Engineer: The target is a cupin type-2 domain-containing protein from Chloroflexota: MPTMQYVRREQSARARSESDIFIGQVSSQMLNANPQYRVSEVAFSAGGRTKWHTHTFHQVLVITEGRGVVATEDEERHVTPGDVLYIEPGTRHWHGAEPDAAMTHLSLNGEGETSW

The starting minibinder is: VKLFRARPRFDSVENAKIAIRQAILVLRRSDPEMARQFERLLRAVEERGGDPEVFERFEDIYSELMNAYFQI

This is the structural model for those sequences.
């Protein structure tokens, strides 16, 4: 039966991530339970970021706090709260916080894998 | 080529309890058996939160949850 899932974004609920894909400090909170459409919050400490990577799924990033960068091979975009970015499957990109400021974004991710 | 797998770690018993309660809310309707596992785990953390074995078990189960429902 269809239903609704509820969770509140909360810094105290974030888990630190221990993955080689990250540079610096990164933490995250899972916001729903649906493997076909995954919503999460990702928080980067100042200077924290991902390495270059790709997804097999469609991704939307919604910047909610701080200042950061989302970059593809063709563009480096400095982002602030309210910015929305759609990243097509297969696009090499990275994202994270500015060197002197933290950044938090939502990720809305389809089903698939991330690789680097 | 590496594939992303979530490897979550929590800084405190208090953060773990908050995350467990949120997992219960998220899973209650869609995966009630997993939600019951988290309910039992919450009790264990509340009773024995300083026990490293309980904490490690929580992180293991939460890792499985995140790998089903989270990507970077």
């Amino acid at each position: 039966m269809p239903t609704m899932q509820y969770v509140r974004r909360e810094q105290s609920a974030r888990a630190r991530s221990e993955s080689d894909i990250f540079i610096g400090q990164v933490s995250s909170q899972m916001l729903n339970a649906n493997p076909q459409y995954r919503v999460s919050e990702v928080a980067f400490s100042a200077g924290g970021r991902t390495k270059w990577h790709t997804h097999t799924f469609h991704q939307v990033l919604v910047i909610t706090e701080g200042r950061g960068v989302v970059a593809t091979e063709d563009e480096e975009r400095h982002v602030t709260p309210g910015d929305v970015l759609y990243i097509e499957p297969g696009t090499r990109h990275w994202h994270g916080a500015e060197p002197d400021a933290a950044m938090t974004h939502l990720s809305l991710n389809g089903e698939g894998e991330t690789s680097w | 080529v590496k594939l992303f797998r979530a490897r979550p770690r929590f800084d405190s018993v208090e953060n773990a309890k908050i995350a467990i309660r949120q997992a219960i809310l998220v899973l209650r309707r869609s995966d009630p058996e997993m939600a019951r596992q988290f309910e039992r785990l919450l009790r264990a953390v509340e009773e024995r939160g300083g026990d490293p074995e309980v904490f490690e078990r929580f992180e293991d189960i939460y890792s499985e949850l995140m790998n089903a429902y989270f990507q970077i």

Analyst: All structures and binding effects here are computed predictions, not measurements.

Engineer: Binder loop residue F4 rests against target S19, I21, F22 and T114, while L25 in helix 1 grazes target Y6. Does F4E/L25F compromise predicted binding?

Analyst: Yes, it does. F25 reaches target Q5 and V7, but E4 has no steady partner, and binder K2 loses target D20 and W116. Replacing an aromatic ring with a charge probably releases the N-terminal loop, though neither substitution is isolated.

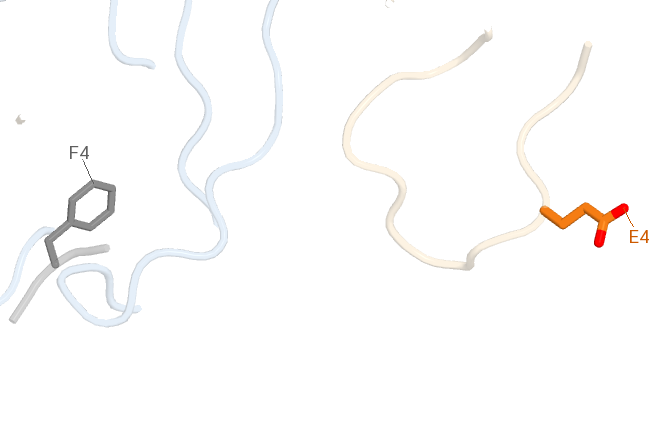
F4E, with the old binder overlaid on the new pose; close-ups show old side chains gray, new ones orange and any nearby target residues blue. Dashes in these pictures mark polar contacts in a single prediction; the discussion ignores those that don't recur across predictions.

Engineer: In binder helix 1, I18 touches target A13, and S30 hydrogen-bonds to target Q5. Would ordering I18L/S30D give me a better predicted binder?

Analyst: No, a worse one. L18 contacts target S12 and A13, and D30 trades the Q5 bond for contact with target N34. The contacts don't reveal which substitution hurts.

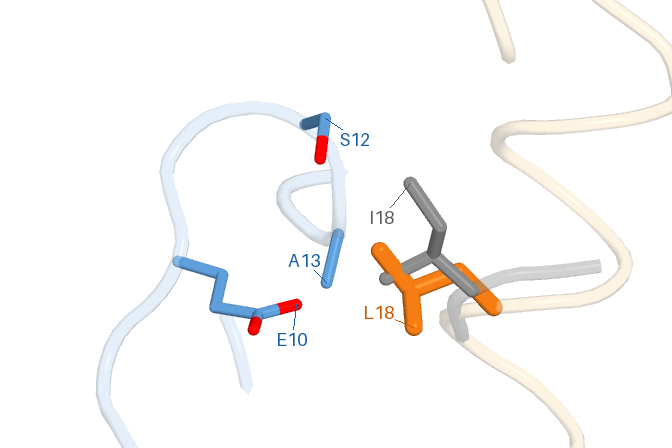
I18L beside target E10, S12 and A13.

Engineer: Binder Q22, in helix 1, touches target V7 and hydrogen-bonds to E10, Q29 and the R8 backbone. Say we engineer Q22L. Predicted gain, loss or no real change?

Analyst: Loss. Leucine fits against target V7 and Q29 but cannot make the amide's hydrogen bonds, which probably help position this helix.

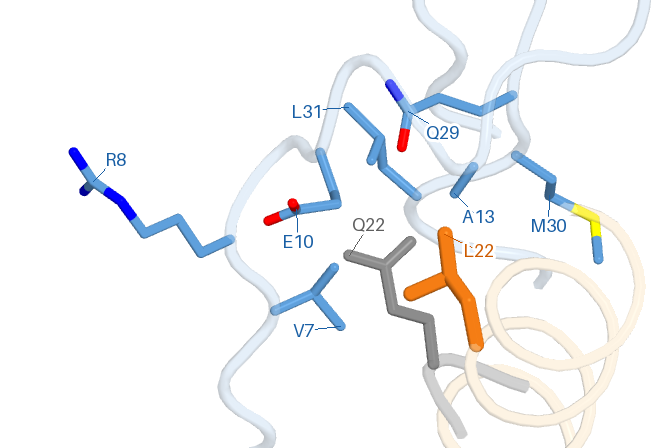
Q22L among target V7, R8, E10 and Q29.

Engineer: Does S30T, at the binder serine bonded to target Q5, compromise predicted binding?

Analyst: No, it matches the baseline, which remains the starting design. Threonine keeps a hydroxyl but only grazes target Q5 and A33, suggesting that the hydrogen bond contributes little.

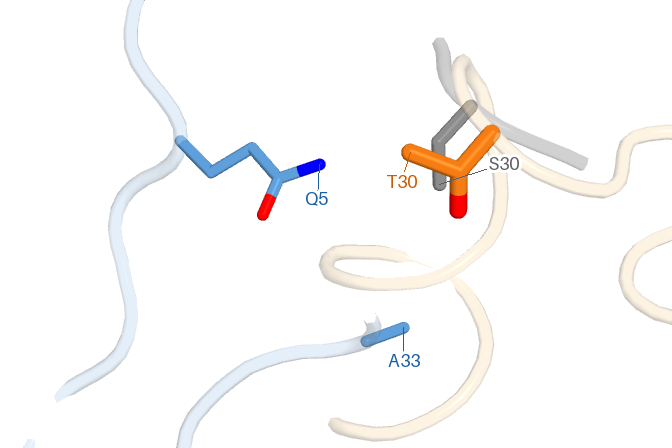
S30T near target Q5 and A33.

Engineer: Would ordering S30F, replacing that same Q5 partner with a ring, give me a better binder?

Analyst: Yes, a better one is predicted, and it becomes the baseline. F30 lies against target loop residues A33 and N34. Covering that surface seems worth more than a polar bond that must compete with water.

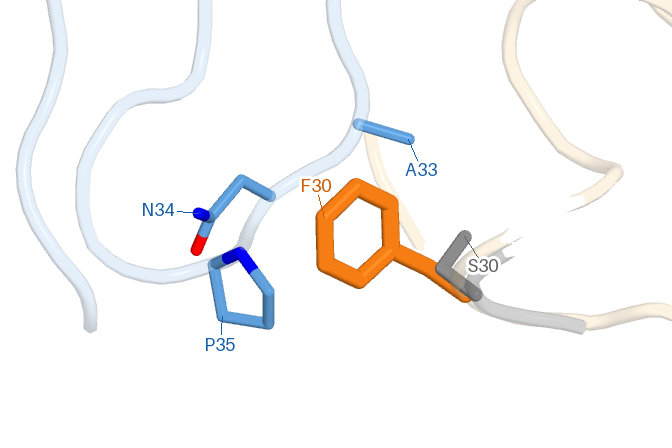
S30F with target A33, N34 and P35, the old binder overlaid on the new pose.

Engineer: In the binder's N-terminal loop, K2 lies against target W116 and bonds to its backbone, while R5's backbone bonds to target S19. Say we introduce K2W/R5T. What is predicted?

Analyst: A loss. Neither new residue holds a steady contact, and binder F4 loses target I21, F22 and its T114 backbone bond. The loop apparently comes loose, and either substitution could be responsible.

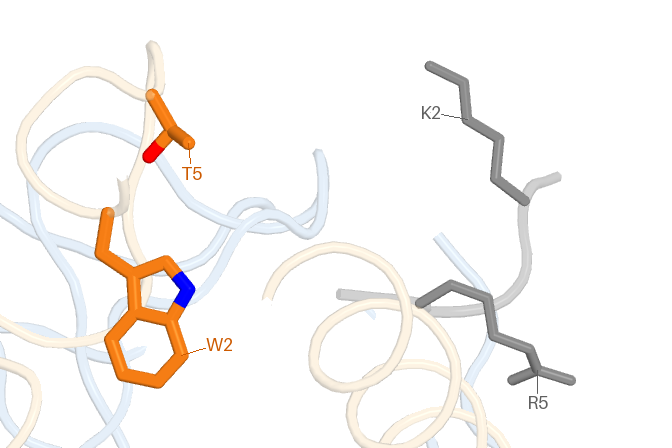
K2W/R5T, with the old binder overlaid on the new pose.

Engineer: In binder helix 1, I18 now touches target S12 and A13, and R29 just brushes target P2. Does I18A/R29N compromise predicted binding?

Analyst: No, it's an improvement, and both substitutions join the baseline. A18 keeps both contacts, while N29 skims target T3 and M4. Binder Q22 gains packing with target V7 and A13, and binder F30 with target P35. Smaller side chains may let the helix settle closer, but the credit belongs to the pair.

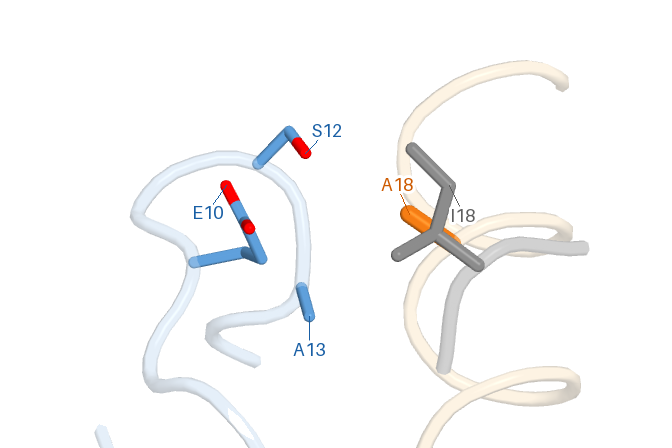
I18A beside target E10, S12 and A13.

Engineer: Binder F4 sits against target I21, F22 and T114, with a backbone bond to T114. Would ordering F4H give me a better predicted binder?

Analyst: No, a worse one. H4 finds no lasting contact, and the loop's backbone bonds to target W116 and S19 disappear. Histidine is aromatic but, like glutamate, probably too polar for this hydrophobic patch.

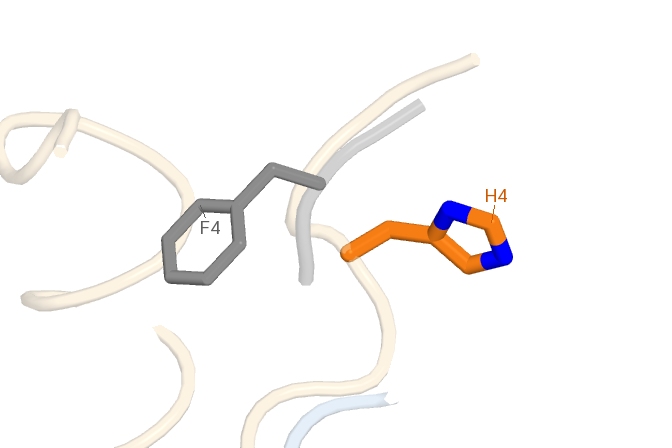
F4H, with the old binder overlaid on the new pose.

Engineer: Binder V26, in helix 1, nestles among target V7, L31, N32 and A33. Say we engineer V26S. Gain, loss or no real change?

Analyst: A large predicted loss. Serine touches target N32 and hydrogen-bonds to the L31 backbone, but that apparently cannot replace valine's nonpolar packing.

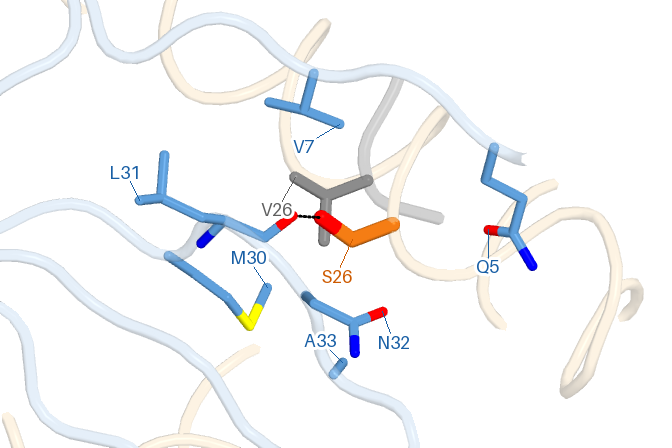
V26S among target V7, L31, N32 and A33.

Engineer: Binder A19, also in helix 1, makes only glancing contact with target A13. Does A19K compromise predicted binding?

Analyst: Yes, severely. No reliable bound arrangement emerges, so there are no new contacts to interpret. Lysine may simply not fit, since a residue with little contact can still occupy a tight space.

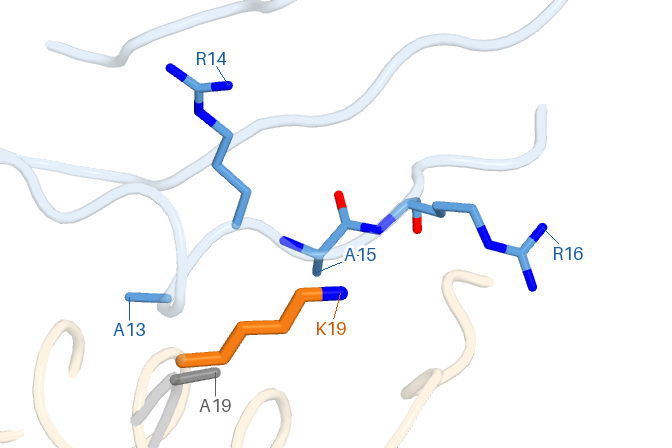
A19K overlaid on the earlier design's pose, near target A13, R14, A15 and R16.

Engineer: R7, in the binder's strand, pairs backbone to backbone with target E18. Would ordering R7Y give me a better predicted binder?

Analyst: No, a worse one. Y7 loses that pairing and merely brushes target R16, while the binder's N-terminal loop loses contacts with target W116 and I21. A side chain can apparently determine whether the backbone lines up.

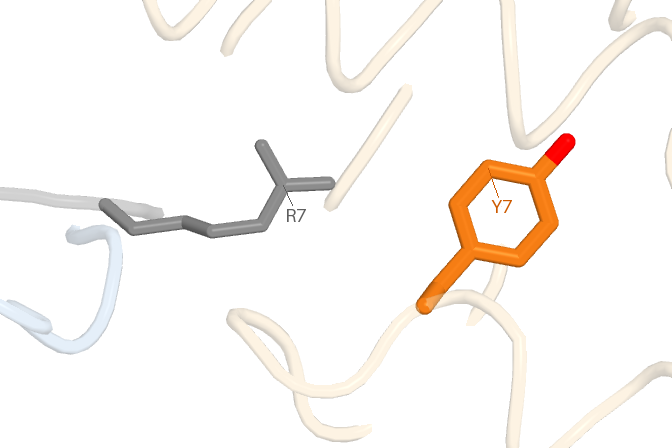
R7Y, with the old binder overlaid on the new pose.

Engineer: Binder strand residue R9 pairs with target R16's backbone and forms a salt bridge with E18. Binder Q22 touches target V7 and A13 and bonds to R8 and Q29. Say we introduce R9F/Q22W. Which way does predicted binding go?

Analyst: Far down. F9 keeps the backbone pairing but loses the salt bridge. W22 spreads over more of the target and bonds to its M30 backbone, yet gives up glutamine's hydrogen bonds. That echoes Q22L and may explain the loss, though R9F could contribute.

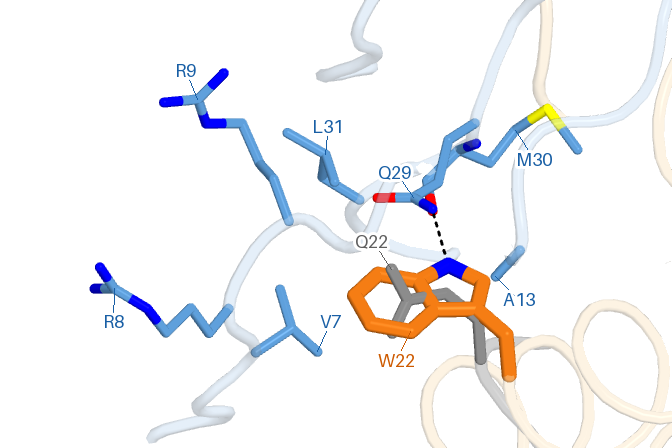
Q22W among target V7, R8, R9, A13, Q29, M30 and L31.

Engineer: P8, in the binder's strand, scarcely reaches target A15 and R16. Does P8F compromise predicted binding?

Analyst: No, it's an improvement and joins the baseline. F8 lies over target A15 and S17, while binder L25 and M66 pick up target V7 and M30, respectively. Those small target strand residues probably leave room for a ring, and phenylalanine generally suits strands better than proline.

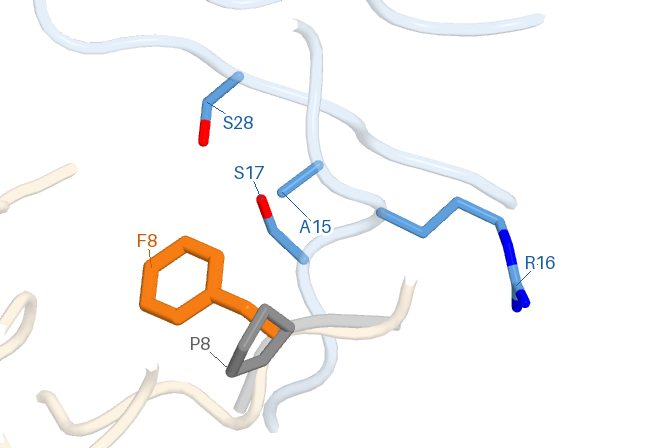
P8F beside target A15, R16, S17 and S28.

Engineer: Binder K2 still rests on target W116 and bonds to its backbone. Would ordering K2N give me a better predicted binder?

Analyst: No, an equivalent one, so K2 stays. Asparagine preserves both interactions and adds a hydrogen bond to that backbone. Keeping the pairing seems more important here than keeping the charge.

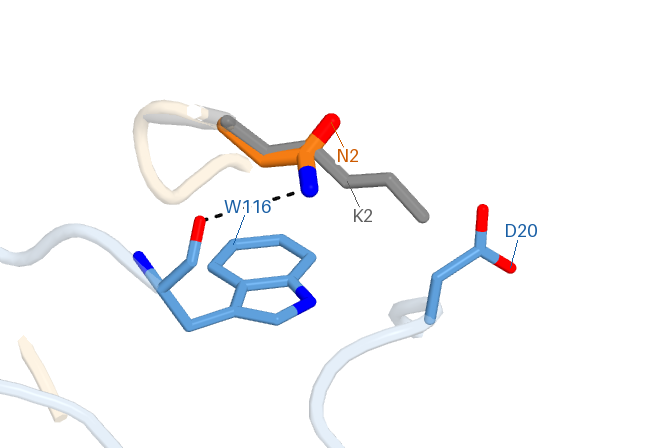
K2N near target D20 and W116.

Engineer: Binder A19 now sits against target A13. Q71, in the binder's C-terminal tail, touches target F57 and E113 and hydrogen-bonds to N109 and T114. Say we engineer A19R/Q71F. Gain, loss or no real change?

Analyst: A large predicted loss. R19 bonds to the backbones of target A13 and S28, but nearby binder residues lose contacts, including Q22's bond to target R8. F71 touches target F57 and G112 without glutamine's hydrogen bonds. Crowding at position 19 would fit A19K too, but the two effects aren't separated.

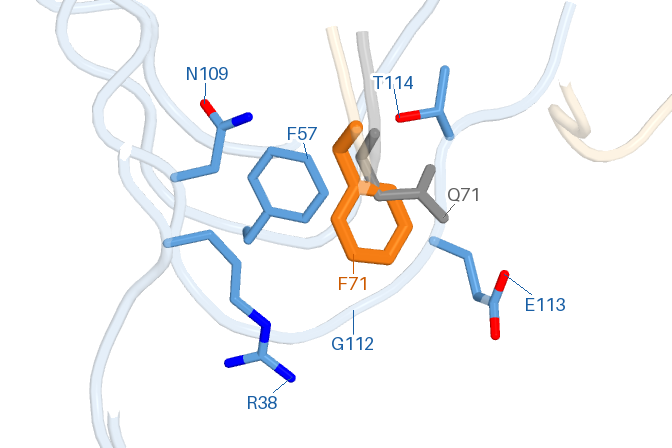
Q71F among target F57, N109, G112, E113 and T114.

Engineer: In binder helix 1, L27 grazes target A33, and R28 has no steady target partner. Does L27F/R28A compromise predicted binding?

Analyst: No, it matches the baseline and isn't kept. F27 meets target M30 and A33, while A28 remains unengaged. Contacts with target V7, V42 and T50 are lost elsewhere, perhaps cancelling the gain.

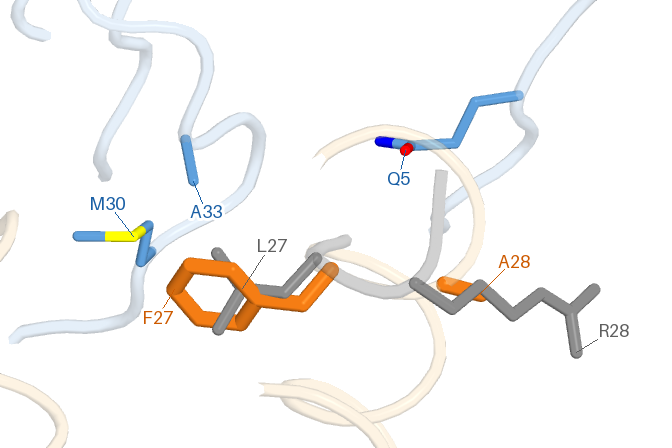
L27F/R28A near target Q5, M30 and A33.

Engineer: Binder E53, in helix 3, also lacks a steady target contact. Would ordering L27F/E53A give me a better predicted binder?

Analyst: No, an equivalent one, so the baseline stands. A53 stays unengaged, F27 again meets target M30 and A33, and the same contacts drop out elsewhere. The repetition suggests that L27F only redistributes packing.

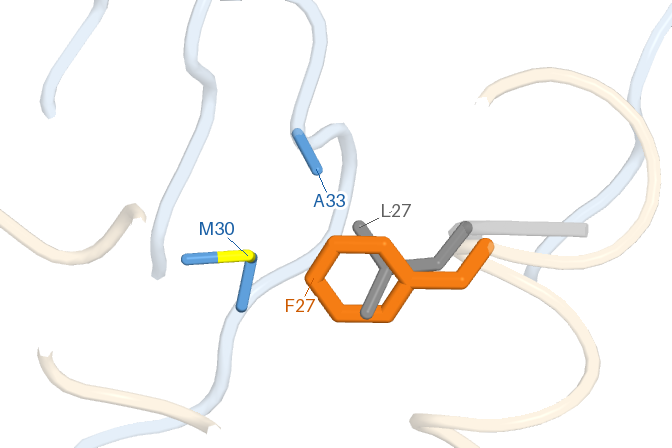
L27F beside target M30 and A33.

Engineer: Which design is best overall?

Analyst: The one carrying P8F/I18A/R29N/S30F, predicted to bind far better than the start, with a confidently modelled interface: VKLFRARFRFDSVENAKAAIRQAILVLRNFDPEMARQFERLLRAVEERGGDPEVFERFEDIYSELMNAYFQI

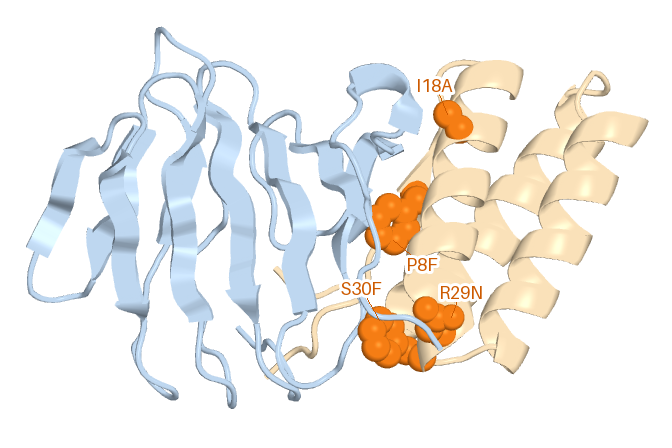
The final complex, with the target pale blue, the binder pale orange and side chains that differ from the start as orange spheres.

Engineer: What does this target want from a binder?

Analyst: The predictions favor an N-terminal loop anchored by hydrophobic F4 against target I21 and F22, with lysine or asparagine at binder position 2 pairing with target W116. In the binder's strand, they favor R7 and R9 bonding to the target backbone, with F8 covering target A15 and S17.

Along binder helix 1, they favor small A19, hydrogen-bonding Q22, nonpolar V26 and aromatic F30, plus A18 and N29, which are supported only as a pair. At the binder's other end, Y69, F70 and I72 supply packing around target M30, V42 and F22, though no variant probes them, and Q71 adds hydrogen bonds.

They disfavor polar replacements at binder positions 4 and 26, long charged residues at 19, hydrophobic replacements at 22, and changes such as R7Y or K2W/R5T that appear to loosen the N-terminal loop.